Designing a nanobody against an Escherichia FaeA/PapI family regulator

The starting design is a 124-residue nanobody (VHH), modelled with all three CDR loops against a FaeA/PapI family transcriptional regulator from Escherichia. Every structure and change in binding described here is computed, and none is measured.

Target sequence: MKKNHSLIVRFLIAKKNIGVDNVSTREIADSIELTIYQARQQLEYLCQYGVVERISTERGRPTMWRIPC

Starting nanobody: QVQLQESGGGLVQAGGSLRLSCAASGRTSSITRMGWFRQAPGKEREFVATVIKLVDLPVYADFVKGRFTLSRDNAKNMVYLQMNSLKPEDTAVYYCGANVFSRTGGRQRYTLYWGQGTQVTVSS

This is the structural model for those sequences.
Amino acid sequence: MKKNHSLIVRFLIAKKNIGVDNVSTREIADSIELTIYQARQQLEYLCQYGVVERISTERGRPTMWRIPC
Amino acid sequence: QVQLQESGGGLVQAGGSLRLSCAASGRTSSITRMGWFRQAPGKEREFVATVIKLVDLPVYADFVKGRFTLSRDNAKNMVYLQMNSLKPEDTAVYYCGANVFSRTGGRQRYTLYWGQGTQVTVSS
Repeated sequence: MKKNHSLIVRFLIAKKNIGVDNVSTREIADSIELTIYQARQQLEYLCQYGVVERISTERGRPTMWRIPC
Repeated sequence: QVQLQESGGGLVQAGGSLRLSCAASGRTSSITRMGWFRQAPGKEREFVATVIKLVDLPVYADFVKGRFTLSRDNAKNMVYLQMNSLKPEDTAVYYCGANVFSRTGGRQRYTLYWGQGTQVTVSS
């Protein structure tokens, strides 16, 4: 579980470094070979501890995530 | 709520090494990231290195190029920056910074705390 947390954070940092601040749960899941459900669970945990932020979206749009400033 | 104290700065010749230390005190359990920024005269403060505490992940600015290593002592809430192969352009005041996470009224909030800085001077 710690390994997946670290992989997600590394991926988000890499995206931020190329100017992409917000990343969907699906893209995160695909990048580290998790199901969407598994990725969401990992992201919710990281969010609970303030490591990532959930970006509020309108109904029907995918949940997005970013590294906080 | 969080106090940061840097130490270890000084004067060193090009090619030399220094080790900076930062001690955190206060409500340190809420620190999510801790690390180093620097500011040269007439320039903006720039990122050097940080560690994301929960996942113990160090992140470095591109200009570091393997010359600096960030490490941490969890038991003492200490962060260290080992600086090797120093160059005159590394001359700056180095600041310890900590990003603190909290919830106020159900909203997540991040507060950035700074130390007073420690001078690093690299002579040619």

Numbering runs sequentially along each chain and follows no antibody scheme. The binder's CDR2 lays a row of aliphatic side chains across a mostly helical surface. Its I52 rests on target V51, L54 on target Y45, Y49 and V51, V55 on target H5 and S6, L57 on target V9 and R10, and V59 on target I13.

From CDR1, binder R33 hydrogen bonds to the backbone of P68 and C69, which end the target chain. In CDR3, N99 and Q108 bond to the target backbone at C69 and C47 respectively, and F101 covers target Y49 and G50. Binder Y110 lies against target G50, E53 and P68, with a hydrogen bond to the G50 backbone.

Each mutant is made from, and compared with, the best design so far, which I call the incumbent.

1. R33E is predicted to bind far worse than the starting design. The binder's arginine donates hydrogen bonds to the backbone of target P68 and C69, whereas the glutamate mutant cannot be placed on the target with any confidence. Glutamate cannot donate to backbone carbonyls, and its negative charge is probably unwelcome beside those oxygens and the end of the chain. R33 stays.

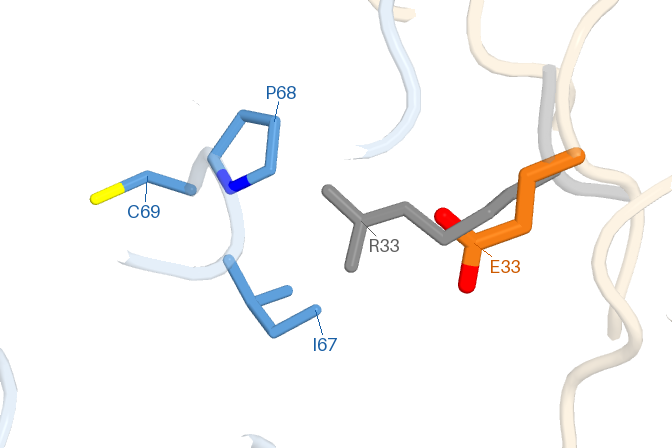
R33E laid onto the earlier design's pose near target I67, P68 and C69, with the old side chain in gray, the new one in orange and target residues in blue. Throughout, dashed lines are the polar contacts of just the one model drawn; some don't hold up in repeat predictions, and the text doesn't count them.

2. L57N has a negative predicted effect and is dropped. Leucine at this CDR2 position lies against target V9 and R10, and with asparagine no reliable binding arrangement emerges. The two side chains are similar in size, so the likely problem is polarity: an amide is a poor partner for a valine and the hydrocarbon stem of an arginine.

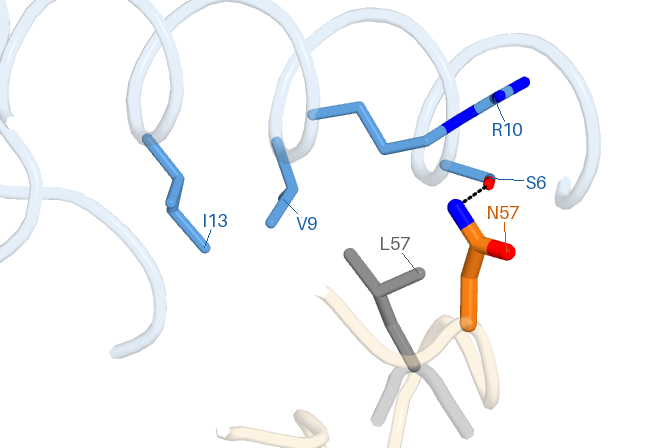
Binder L57N with target S6, V9, R10 and I13.

3. V100T is predicted to bind better and becomes the incumbent. Neither valine nor threonine at this CDR3 position keeps a steady hold on the target, and binder Y110 actually loses its hydrogen bond to target G50 and its packing against E53. The contacts do not explain the gain. Threonine keeps the branched shape while adding a hydroxyl, which might suit the loop itself.

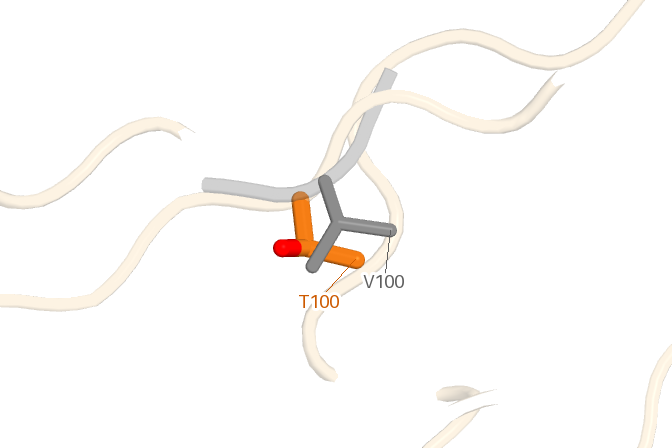
Binder V100T, with no target residue near enough to draw.

4. For L54E, the predicted effect is strongly negative. The binder's leucine nestles among target Y45, Y49 and V51, while the glutamate mutant has no dependable docked position. Burying a carboxylate among aromatic and aliphatic groups means stripping away its water with little in return, which plausibly accounts for the loss. Leucine is retained.

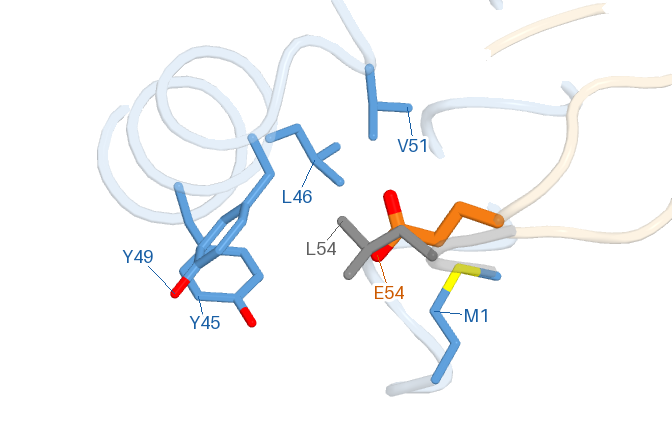
Binder L54E with target M1, Y45, L46, Y49 and V51.

5. F101M is predicted to bind worse. The CDR3 phenylalanine spans target Y49 and G50, but methionine reaches only G50. Elsewhere, binder T32 comes against G50, and binder R103 and Q108 pick up hydrogen bonds to the target backbone at Q48 and C47. These apparently cannot make up for a flat ring resting on Y49, and the incumbent stands.

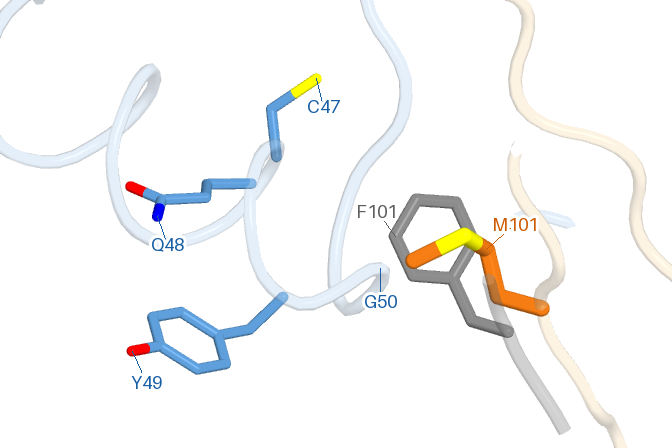
Binder F101M beside target C47, Q48, Y49 and G50.

6. R33P/L54Y/L57Y/R103L has a large negative predicted effect and is discarded. In the incumbent, R33 bonds to the target's terminal backbone, L54 and L57 sit on their helical patches, and R103 only grazes target C47 and Q48. The mutant gives no trustworthy complex to compare. Proline removes a hydrogen bond donor and constrains the backbone, and the tyrosines need more room than leucines, but the blame cannot be assigned to any one substitution.

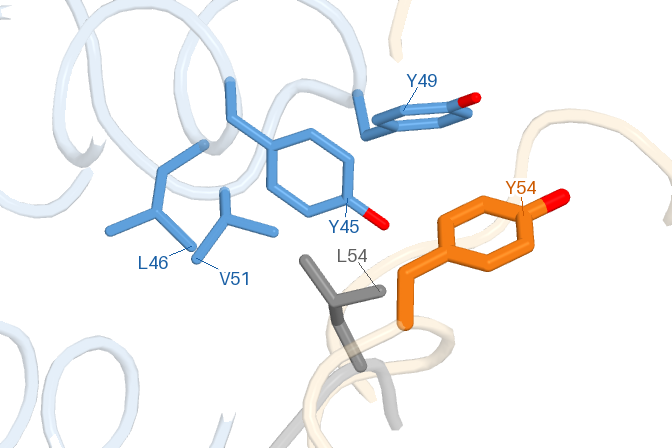
The L54Y substitution of this mutant, with target Y45, L46, Y49 and V51.

7. With P58T the predicted effect is positive, and it is carried forward alongside V100T. Position 58 in CDR2 has no lasting target contact before or after, although binder Y110 regains its packing on target E53. Removing the proline ring may let the backbone between binder L57 and V59 settle more comfortably, but that is an inference.

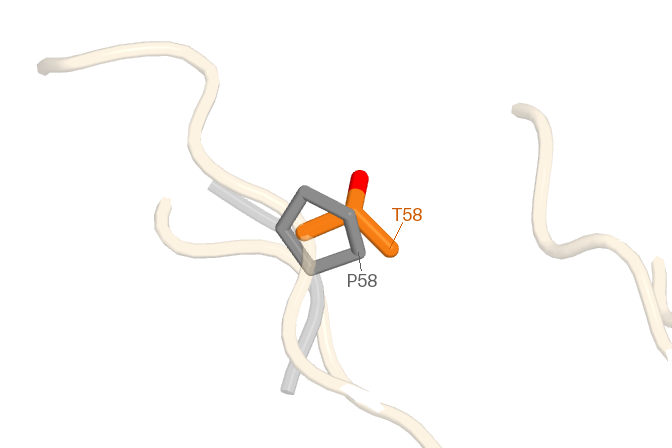
Binder P58T, with no target residue close enough to appear.

8. L54W is predicted to bind much worse and is not kept. Leucine's fit against target Y45, Y49 and V51 gives way to a complex whose geometry is uncertain. Tryptophan is hydrophobic but far bulkier. Taken with the glutamate result, this suggests that the site selects for size and shape as well as nonpolar character.

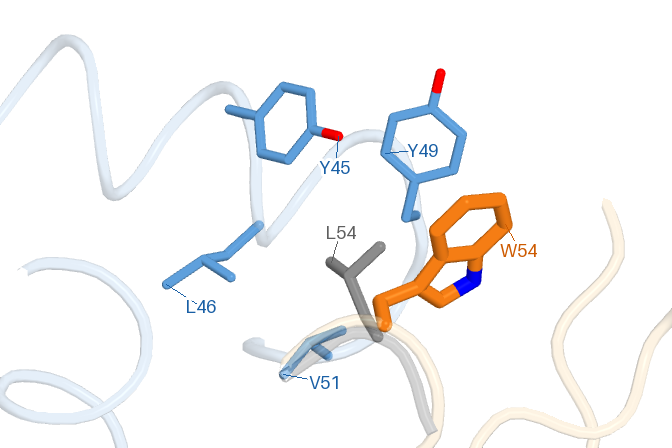
Binder L54W among target Y45, L46, Y49 and V51.

9. The predicted effect of R33V is negative. Valine has no persistent target contact, so arginine's hydrogen bonds to target P68 and C69 go unreplaced, and binder N99 also loses its bond to C69. New packing of binder R103 on target Q48 and a bond from binder Y110 to the target G50 backbone do not rescue it. Valine seems too short to be useful here, and the incumbent is unchanged.

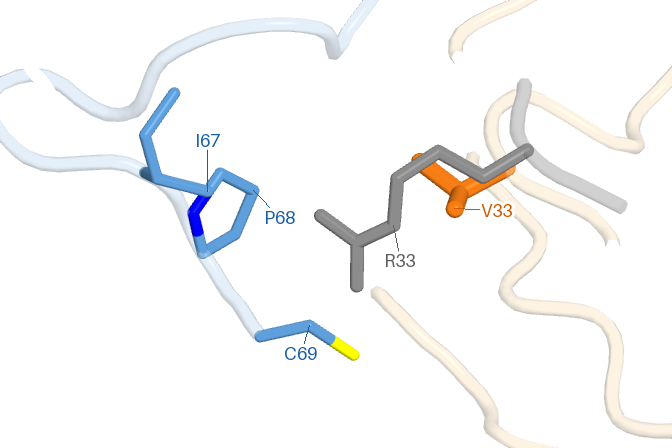
Binder R33V near target I67, P68 and C69.

10. T32I/R33Y/N99I/F101G is predicted to bind far worse. Binder I32 packs against target G50 and V51, where threonine only brushed the surface. Y33 trades arginine's bonds for one to the target V51 backbone and leans on V51 and P68, while I99 replaces a hydrogen bond to target C69 with packing. G101, however, gives up the contact with target Y49 and G50, the nanobody shifts, and binder L57 loses target R10. Losing the ring is a reasonable suspect given F101M, though this mutant does not isolate it. The set is rejected.

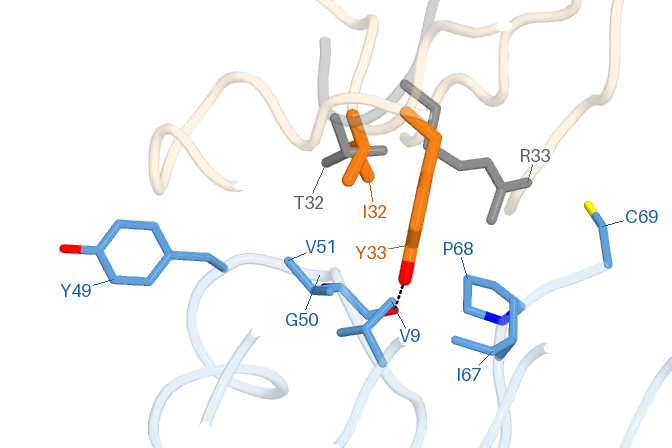
Binder R33Y and T32I with target V9, Y49, G50, V51, I67, P68 and C69.

11. V55I is predicted to bind better and joins the incumbent. Valine touches target H5 and S6, whereas isoleucine, one carbon larger, touches H5 and V9. Its CDR2 neighbours gain as well: I52 meets target V9, L57 meets target S6, and the T58 backbone hydrogen bonds to target R10. Binder N99 loses its bond to target C69, but a snugger fit along the target's first helix appears to outweigh that.

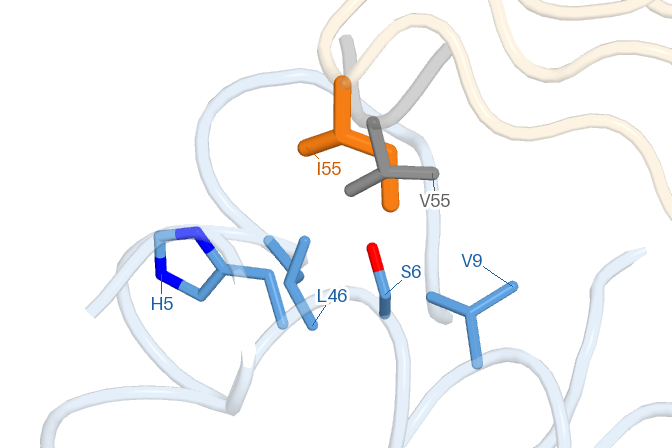
Binder V55I with target H5, S6, V9 and L46.

12. S29D leaves predicted binding about the same. Neither serine nor aspartate at this CDR1 position engages the target steadily, which probably explains why the added charge matters so little. Binder R33 recovers a hydrogen bond to the target C69 backbone that the incumbent lacks, with no clear benefit, and the substitution is not adopted.

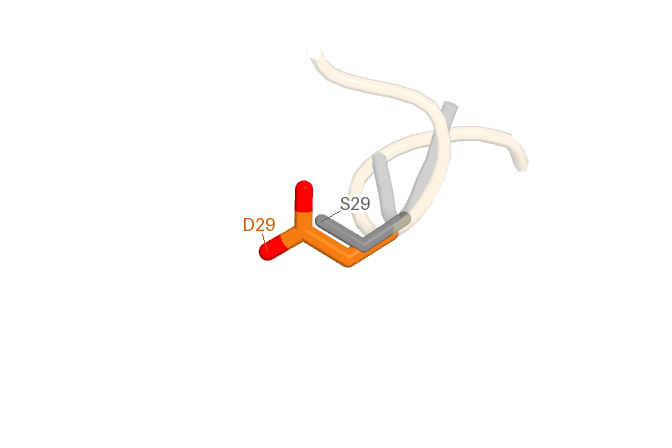
Binder S29D, with no target residue within drawing range.

13. The predicted effect of S30L is neutral, so the incumbent stays. Serine makes no stable contact from this part of CDR1, and neither does leucine. A larger hydrophobic side chain presumably has little to offer when there is no target surface for it to cover.

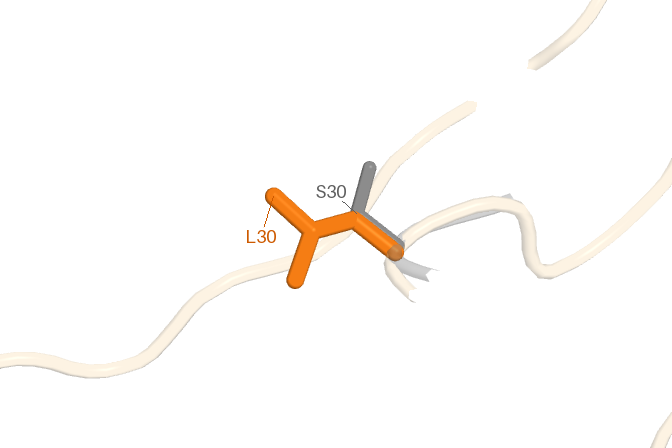
Binder S30L, too far from the target for any of its residues to be drawn.

14. S30L/R33Y/I52V/N99I has a positive predicted effect, and all four substitutions enter the incumbent. Where R33 bonds to the backbone of target P68, Y33 bonds to the backbone of target V51 and packs against V51 and I67. Binder N99 only skims target P68 and C69, but I99 rests on both. V52 keeps target V51 and gives up V9, and L30 still has no regular contact.

The likeliest reading is that tyrosine and isoleucine cover the nonpolar surface near the target's C-terminus while preserving a backbone hydrogen bond, although neither is tested alone. Both also occur in mutant 10, so their company evidently matters: here F101 is intact, T32 is unchanged and I55 is present.

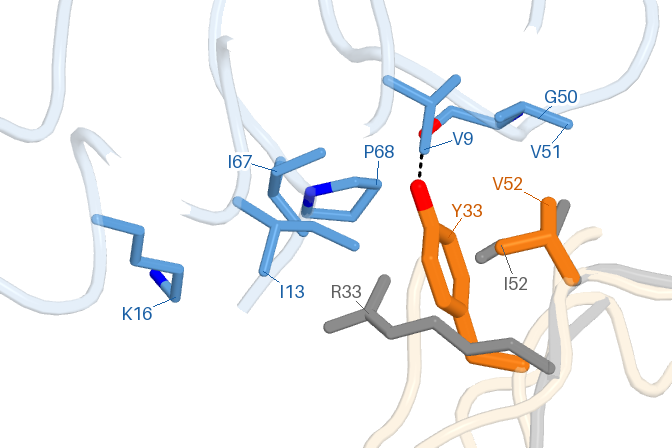
Binder R33Y and I52V with target V9, I13, K16, G50, V51, I67 and P68.

15. T58L is predicted to bind about as well as the incumbent and is set aside. The hydrogen bond from this position to target R10 uses the binder's backbone, so leucine makes it just as threonine does. Binder V52 gains contact with target V9, to no evident advantage. Either side chain seems acceptable, which fits the idea that the earlier gain came from removing proline.

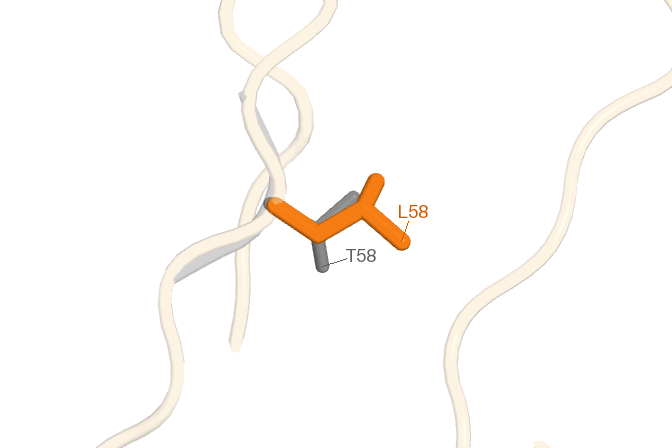
Binder T58L, with no target residue near enough to show.

16. For Y33W/L54F/V59W/Y110R, the predicted effect is strongly negative. Much of the interface survives. W33 keeps the bond to the target V51 backbone while its packing moves from V51 and I67 to I67, P68 and C69. F54 touches target Y45, Y49 and V51 as leucine does, and W59 stays on target I13. R110 remains against target E53 and P68 and forms a salt bridge with E53, but loses tyrosine's contact with target G50 and its bond to the target V52 backbone.

Elsewhere, binder F101 gains target Q48, while the binder's framework residue F47 loses target I13 and N17, and L57 loses target S6. The larger rings may prop the nanobody away from the first helix, though the individual effects cannot be separated. A new salt bridge is no guarantee of a better design, and none of these substitutions is kept.

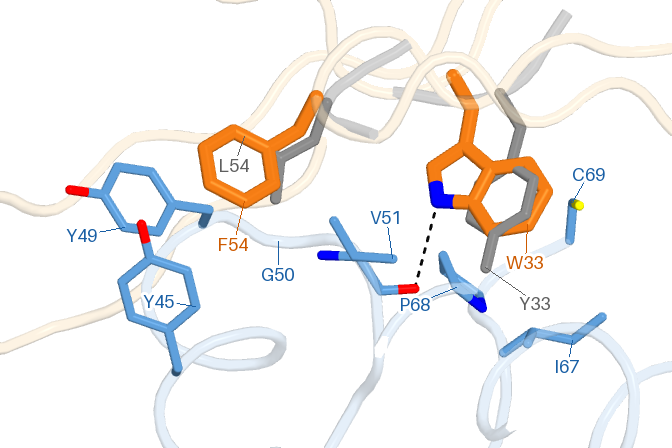
Binder Y33W and L54F with target Y45, Y49, G50, V51, I67, P68 and C69.

17. R103T makes no appreciable difference to predicted binding. The CDR3 arginine hydrogen bonds to the backbone of target Q48, and threonine has no consistent contact. Meanwhile binder Q108 gains a bond to the backbone of target C47, so one peripheral interaction may be standing in for another. The incumbent keeps R103.

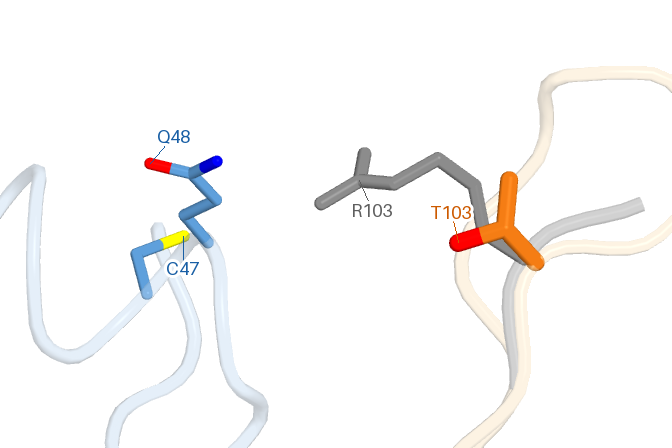
Binder R103T beside target C47 and Q48.

18. With L57Y, predicted binding is essentially unchanged, and leucine stays. Leucine touches target S6, V9 and R10, while tyrosine touches only S6, and binder I55 moves from target V9 to S6. The contacts alone do not explain why this costs so little. Set against L57N, it suggests that the position accepts different shapes provided they offer a substantial nonpolar surface.

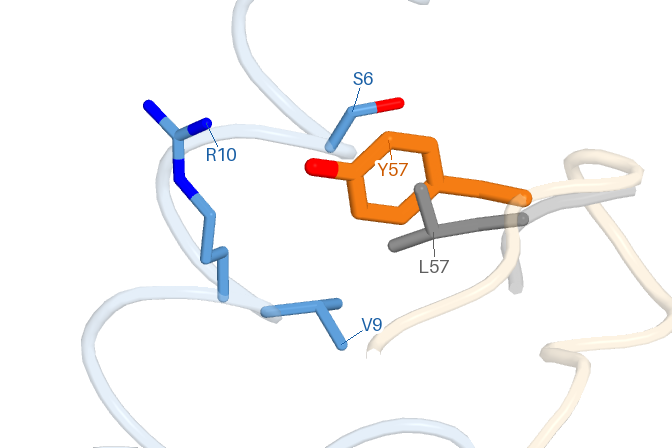
Binder L57Y with target S6, V9 and R10.

19. T111I has a neutral predicted effect and is not carried forward. Threonine and isoleucine at this CDR3 position both make only glancing contact with target C69, so the added hydrophobic surface probably goes unused.

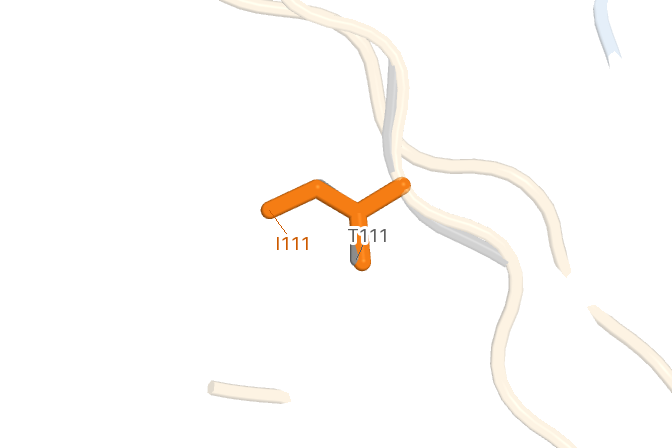
Binder T111I, shown without target residues because none is close enough.

The best design overall is mutant 14, which carries S30L/R33Y/I52V/V55I/P58T/N99I/V100T relative to the start. It is predicted to bind far better than the starting nanobody, and its interface is modelled with confidence.

Final nanobody: QVQLQESGGGLVQAGGSLRLSCAASGRTSLITYMGWFRQAPGKEREFVATVVKLIDLTVYADFVKGRFTLSRDNAKNMVYLQMNSLKPEDTAVYYCGAITFSRTGGRQRYTLYWGQGTQVTVSS

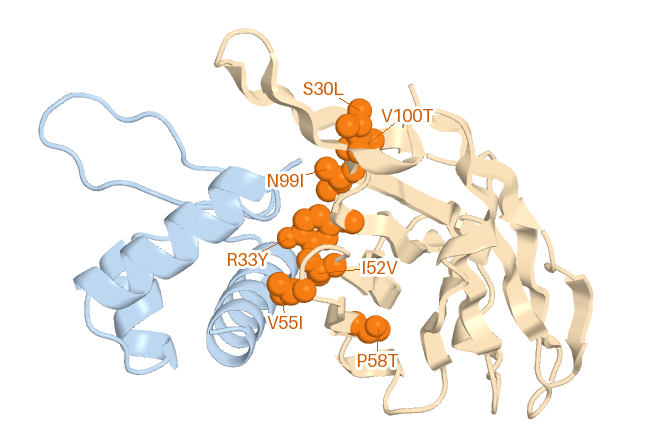
The whole final complex, with the target in pale blue, the binder in pale orange and the side chains that differ from the start as orange spheres.

For this target, the predictions favor a well-fitted nonpolar surface supported by hydrogen bonds to the target backbone. Binder position 54 looks especially demanding: leucine suits target Y45, Y49 and V51, and both glutamate and tryptophan are heavily penalized. Along the target's first helix, the favored arrangement has isoleucine at binder position 55 and leucine or tyrosine at 57, with V59 and framework F47 covering target I13. Position 58 bonds through its backbone and takes threonine or leucine.

Around the target's G50 loop and C-terminus, the predictions favor phenylalanine at binder position 101 and a long hydrogen bond donor at 33. The best design uses Y33 together with I99, and keeps Y110 across target G50, E53 and P68. Threonine is preferred to valine at binder position 100 despite lacking steady contact, while the single substitutions tried at 29, 30, 103 and 111 make little difference.

What the predictions disfavor in the binder is an acidic or short side chain at 33, negative charge or great bulk at 54, a small polar residue at 57, proline at 58, loss of the ring at 101, and combinations that put several bulkier rings into the interface at once.